# Antibody substitutions against a DUF3718 domain-containing protein

The starting design was an antibody Fv that sat mainly on loops of its target, a DUF3718 domain-containing protein from Sphingomonadales. All structures and binding effects described here were computed, not measured.

Target sequence: MNQLIVASLALILTAGSAAAHPQAAKACDLTVNFGSYAMGIDRPTFTKVEQLLARDRGVARSDQQRWGREGEVTICVDTKRRADTTRLYSRIRALFPRKPRGPLTVETASGAKFQSPRSLPHG

Starting design: VH: EVQLVQSGAEVKKPGSSVKVSCKASGGIFLDYIFSWVRQAPGQGLEWMGVIAHKYNVTNYAQKFQGRVTITADESTSTAYMELSSLRSEDTAVYYCARRSRSASSHVLEYWGQGTLVTVSS VL: NFMLTQPHSVSESPGKTVTISCTRSSGSIGRSYVQWYQQRPGSAPTTVIYENNKRPSGVPDRFSGSIDSSSNSASLTISGLKTEDEADYYCQSFDIQTNYLVFGGGTKLTVL

Here is the predicted structure of the unmutated complex.
Amino acid sequence: MNQLIVASLALILTAGSAAAHPQAAKACDLTVNFGSYAMGIDRPTFTKVEQLLARDRGVARSDQQRWGREGEVTICVDTKRRADTTRLYSRIRALFPRKPRGPLTVETASGAKFQSPRSLPHG
Amino acid sequence: EVQLVQSGAEVKKPGSSVKVSCKASGGIFLDYIFSWVRQAPGQGLEWMGVIAHKYNVTNYAQKFQGRVTITADESTSTAYMELSSLRSEDTAVYYCARRSRSASSHVLEYWGQGTLVTVSS
Amino acid sequence: NFMLTQPHSVSESPGKTVTISCTRSSGSIGRSYVQWYQQRPGSAPTTVIYENNKRPSGVPDRFSGSIDSSSNSASLTISGLKTEDEADYYCQSFDIQTNYLVFGGGTKLTVL
């Protein structure tokens, strides 16, 4: 009989802790990543991507998160419609040079991904 | 152990070009990131540009864009800086400096002895 | 892009302490590491501080570096001054907007 009372108290305590609300984590519809070869990011390509995102009517929001000391940055893009994500992915991919000044990646939440370069430069 | 040995002093006429060499010894040449820095007589240090040969990347200060070319030759372990259309105000000591390939540090850890380039008519 | 501003000269007596400032004109001083170089006449620069406050092997612990976000500056402090400390001192940082190395204008330290 006393064991049922202890079990009830333990359930109340765990239920109270388990009621913590999950944070609403919105995955970016589109992610563009600018890395560094230890000399900074590909600034010309970053500028072109920023300009494209600022002008495109399908962008709902665009946020930048720095993650390094050489200007390394991830751009998180939310689009107004799903078709805007597909179209923006293609437009951004087309801006990537074959031999960038730093590694570049564009990725959609649906799993489309492109990186430049495909292999390390100079071998 | 790590040494950067530069080519000797040069006297140049206005309008000509100069190419300074920087031979690196010790370590693995592809791991080096070379900056070129100059210092006019009685003046401060002025960064000219950088090469990361492993990644085939160069970057030049705006002041020198179009006049400076930085290259590297792995087979001779030598970096080069060429400055064209020389003027009297290009008279300076030219340093090569090696940066550690450690990720976010931009410290110029090893310096060459310097090369005096004098531009006079 | 930004500039790094240093005093043109500082002087102090042997055994005393001197501080050389390096003020960043725009953006936070903490955005990039600050290095300090010593240059004696006729010689190439050598590193005395890197990554804001670290000393290379062989640099005496009387050399120290610091960052002050409120004044947007870095400082090189040399305690127990010796006559061999008489040199020019340069701060240096990285500009993420241009991918340039940026040097301060330099400070001549005189030890009287």

Numbering is sequential along each chain, and antibody residues are marked heavy or light. Heavy I33, V50, A52 and V57 surrounded target M39, while heavy R99 and H106 made polar contacts with target E70. Light CDR1 met target R69, and light CDR3 lay across target G40, I41, R43, E70 and G71. Each round was compared with the baseline, the best design up to that point.

## 1. Light G30D

Light G30, whose backbone hydrogen-bonded to target R69, became aspartate. Predicted binding was essentially unchanged, and the baseline stayed. The aspartate only grazed R69, while the heavy H53 backbone gained a hydrogen bond to target H122, perhaps offsetting the loss.

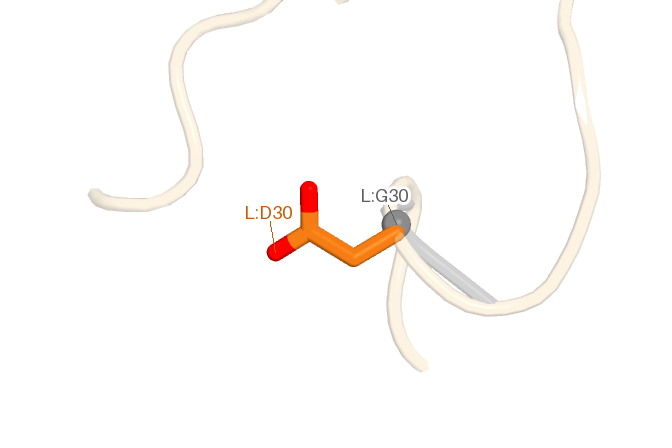
Light G30D is shown with the old residue gray and the new orange; target residues, blue in close-ups, were too distant to draw. Dashes in these pictures mark polar contacts in a single prediction; some don't hold up in repeat predictions, and the text doesn't count them.

## 2. Heavy A103H

Histidine replaced heavy A103, which brushed target E70. With predicted binding about the same, alanine stayed. The histidine found no stable partner, suggesting its ring added little, although neighbouring heavy S104 now rested against E70.

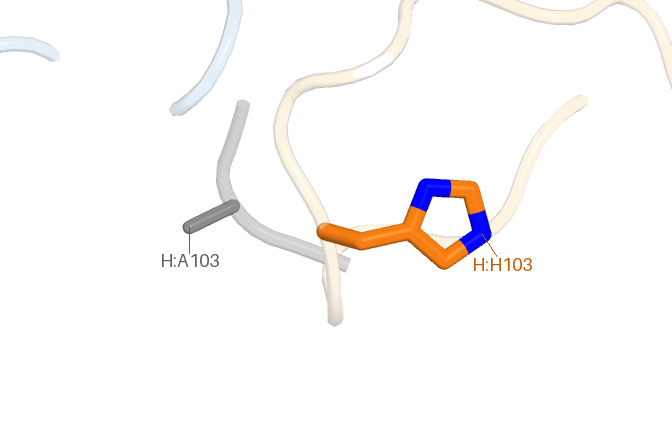
Heavy A103H is shown with no target residue in range.

## 3. Heavy N56G

Heavy N56, which had no lasting target contact, became glycine. Predicted binding improved, making this the baseline. The glycine lightly touched target P121 and H122, and heavy N59 gained a hydrogen bond to target R101. Glycine's backbone freedom may have helped heavy CDR2 settle.

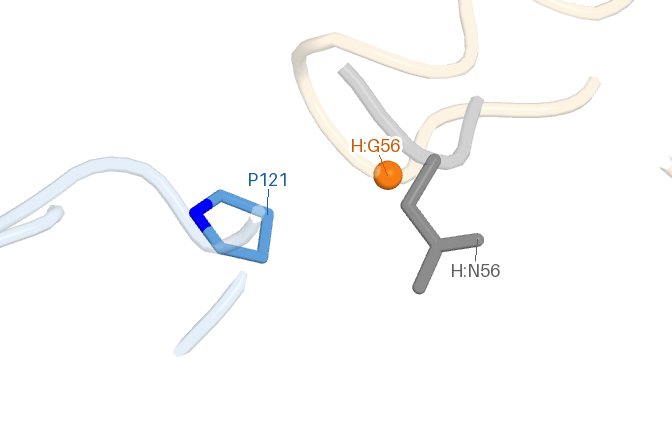
Heavy N56G appears beside target P121.

## 4. Heavy R101I

Isoleucine replaced heavy R101, which lacked a steady target partner. The substitution improved predicted binding and was carried forward. The isoleucine skimmed target A38, while heavy N59 lost its bond to target R101. Removing a positive charge may have suited this arginine-rich site.

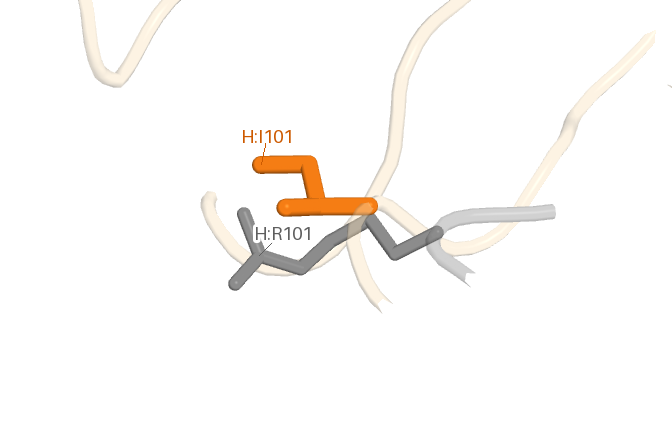
Heavy R101I is shown without nearby target residues.

## 5. Heavy G56R + heavy N59P

Heavy G56, grazing target P121 and H122, became arginine, and heavy N59, grazing target M39 and R101, became proline. Predicted binding was reduced, and both were dropped. The arginine lay against target L120, while the proline had no steady partner. Target M39 gained contacts with heavy H106 and light N99 but lost heavy A52 and V57. Either substitution could have distorted heavy CDR2.

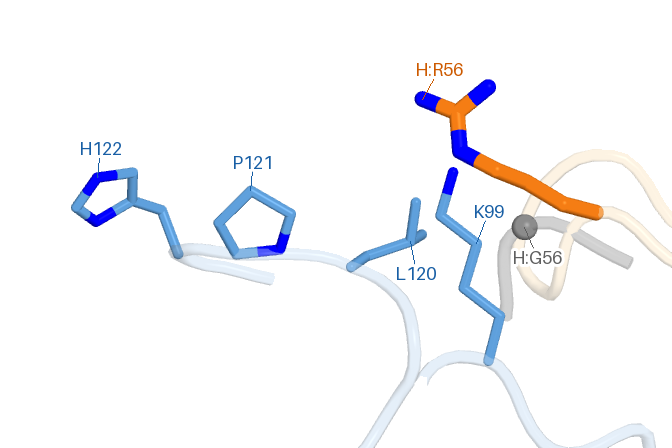
Heavy G56R appears with target K99, L120, P121 and H122.

## 6. Heavy L30G + heavy R99Q

Before this pair of substitutions, heavy L30 rested on target H122, while heavy R99 packed against target A38, hydrogen-bonded to its backbone and formed a salt bridge with target E70. The pair reduced predicted binding and was set aside. Of those contacts, only the backbone bond survived. New hydrogen bonds elsewhere to target A38 and R69 apparently did not compensate, though neither substitution could be blamed individually.

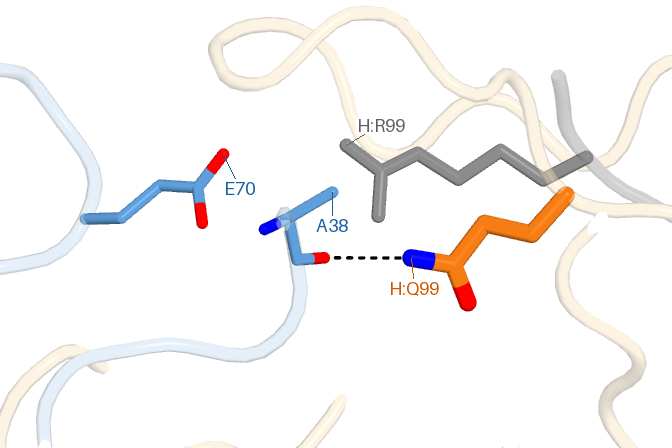
Heavy R99Q appears with target A38 and E70.

## 7. Heavy I33V

Heavy I33, packed against target A38 and M39, was shortened to valine. Predicted binding was reduced, so isoleucine remained. Valine scarcely reached either residue, heavy L30 and H53 lost their packing on target H122, and heavy R99 lost its salt bridge. In this baseline, the longer side chain may have supported the surrounding loops.

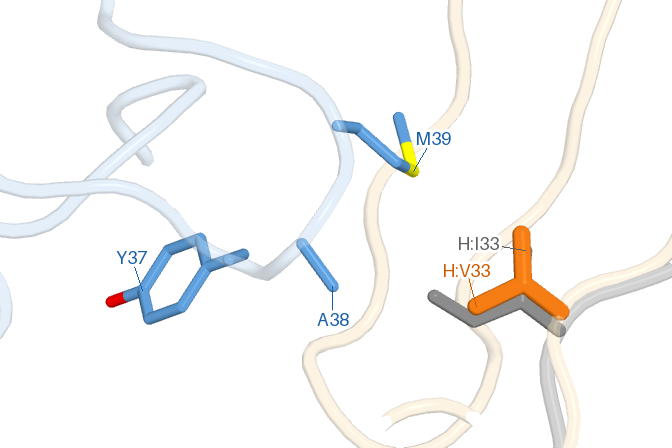
Heavy I33V appears with target Y37, A38 and M39.

## 8. Heavy I28T + light Q97N

Threonine replaced heavy I28, which had no stable contact, and asparagine replaced light Q97, which brushed target R43. The pair left predicted binding essentially unchanged and was not kept. Heavy H53 gained a backbone hydrogen bond to target H122, but both substituted positions remained peripheral, probably explaining their tolerance.

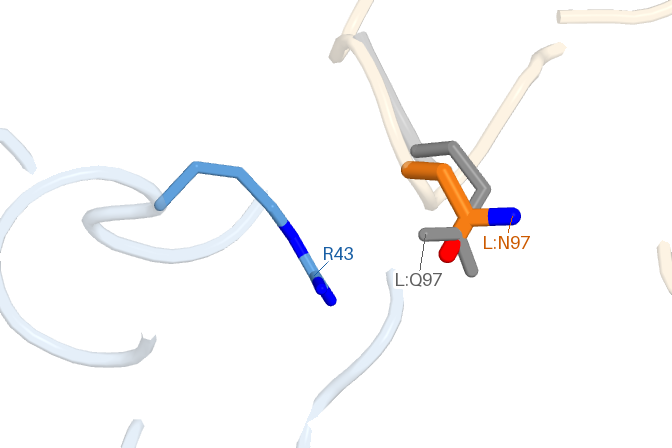
Light Q97N appears beside target R43.

## 9. Heavy H53P + light I96F

Heavy H53, resting on target H122, became proline. Light I96, which packed against target E70 and G71 and hydrogen-bonded through its backbone to target R43, became phenylalanine. Together they reduced predicted binding, and the baseline stood. Phenylalanine kept those contacts and added target R69, but proline hardly reached H122, and heavy Y55 lost target L120. Proline may have strained heavy CDR2, although its effect was not isolated.

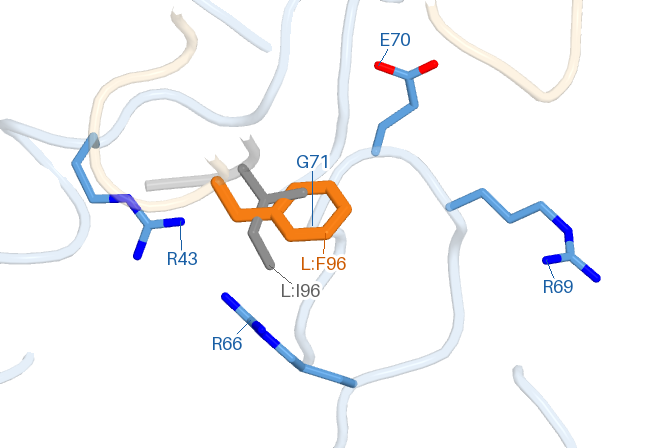
Light I96F appears with target R43, R66, R69, E70 and G71.

## 10. Heavy A103D

Heavy A103, without a steady contact in this baseline, became aspartate. Predicted binding was about the same, and the substitution was not adopted. Aspartate grazed target E70, while heavy R99 lost its salt bridge and its packing on target A38. Gains by heavy N59, S104 and H106, with target R101, E70 and M39 respectively, may have balanced this.

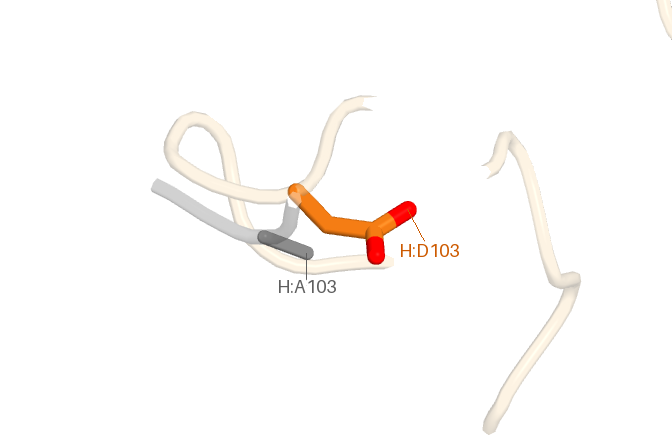
Heavy A103D is shown with no target residue close enough to draw.

## 11. Light N99Y

Tyrosine replaced light N99, which lay against target M39 and G40 and hydrogen-bonded to the backbone of target I41. Predicted binding was greatly reduced, and asparagine stayed. The antibody could no longer be placed reliably on the target. A bulky ring probably could not fit where the small amide had met the backbone.

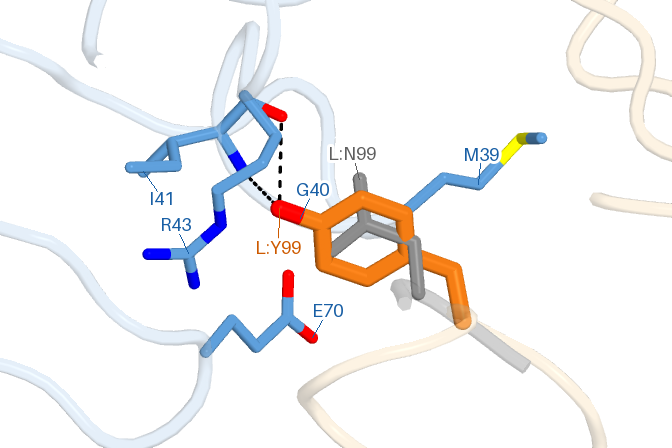
Light N99Y appears with target M39, G40, I41, R43 and E70.

## 12. Heavy A103D + light Y33P

Aspartate again replaced the unengaged heavy A103, while proline replaced light Y33, which had packed against and hydrogen-bonded to target R69. Predicted binding improved, and the pair entered the baseline. Proline still packed against R69, and aspartate brushed it. Heavy S104 now hydrogen-bonded to R69 and rested on target E70, and heavy N59 bonded to target R101. Since A103D alone had been neutral, proline probably contributed, alone or with aspartate, perhaps by making room for R69 to meet heavy CDR3.

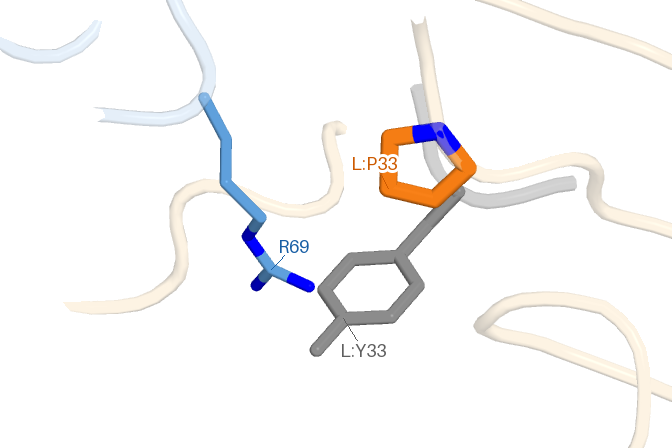
Light Y33P appears beside target R69.

## 13. Heavy I33V

Heavy I33, now packed only against target A38, again became valine. This time predicted binding was essentially unchanged, and the baseline stayed. Valine just reached A38, and heavy T58 and N59 lost their hydrogen bonds to target R101. Shortening may have cost less than in round 7 because isoleucine no longer engaged target M39.

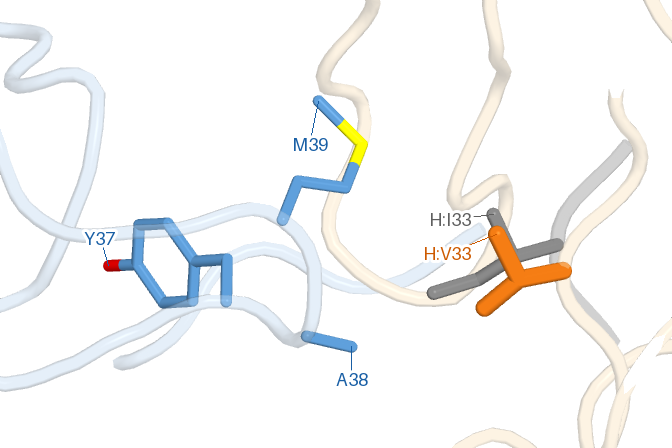
Heavy I33V is shown alongside target Y37, A38 and M39.

## 14. Heavy Y55W

Tryptophan replaced heavy Y55, which lay against target Y37 and L120. No clear change in predicted binding followed, so tyrosine was retained. Tryptophan held Y37 but not L120, and light F94 lost target M39. Either aromatic ring seemed adequate beside Y37.

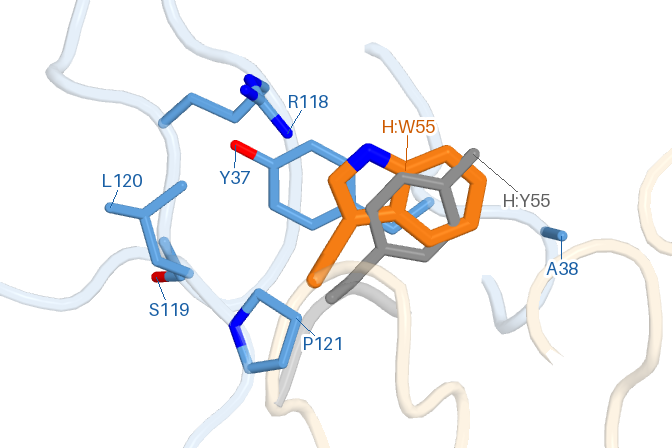
Heavy Y55W appears with target Y37, A38 and R118 through P121.

## 15. Heavy V50W

Heavy V50, seated against target M39, was enlarged to tryptophan. Predicted binding was sharply reduced, and valine stayed. Tryptophan still touched M39, so the contacts alone did not explain the result. Crowding around the methionine was a plausible cause.

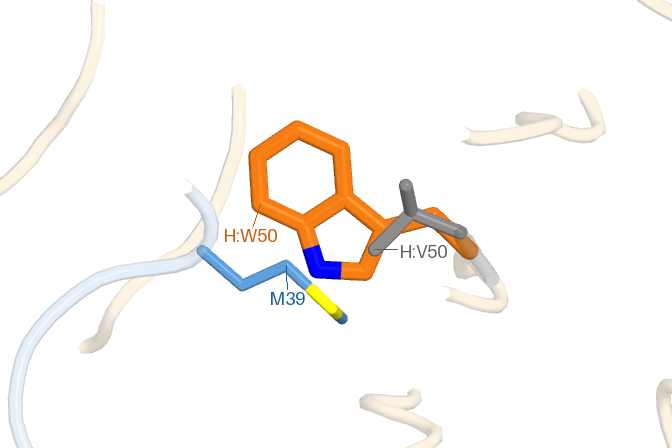
Heavy V50W appears beside target M39.

## What the predictions favored

The best design came from round 12 and carried heavy N56G + heavy R101I + heavy A103D + light Y33P. Its predicted binding was greatly improved over the start, with a confidently modelled interface.

Final design: VH: EVQLVQSGAEVKKPGSSVKVSCKASGGIFLDYIFSWVRQAPGQGLEWMGVIAHKYGVTNYAQKFQGRVTITADESTSTAYMELSSLRSEDTAVYYCARRSISDSSHVLEYWGQGTLVTVSS VL: NFMLTQPHSVSESPGKTVTISCTRSSGSIGRSPVQWYQQRPGSAPTTVIYENNKRPSGVPDRFSGSIDSSSNSASLTISGLKTEDEADYYCQSFDIQTNYLVFGGGTKLTVL

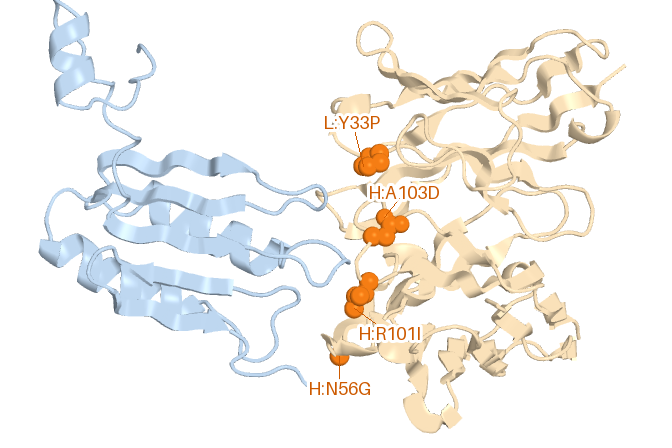
The final complex shows the target in pale blue, the antibody in pale orange and the substituted side chains as orange spheres.

The predictions favored compact hydrophobic side chains at heavy 50, 52 and 57 around target M39, isoleucine at heavy 33 beside target A38, and an aromatic at heavy 55 against target Y37. Light N99 and heavy R99 supplied hydrogen bonds to the target backbone. Target E70 was held by heavy S104 and H106 and light F94 and I96, and its salt bridge appeared dispensable.

At the edges, the predictions preferred glycine at heavy 56, isoleucine over arginine at heavy 101, and proline at light 33 together with aspartate at heavy 103 near target R69. They argued most strongly against bulky aromatics at heavy 50 and light 99. Prolines in heavy CDR2 and the joint loss of heavy L30 and R99 were also disfavored, though only paired substitutions supported those cautions.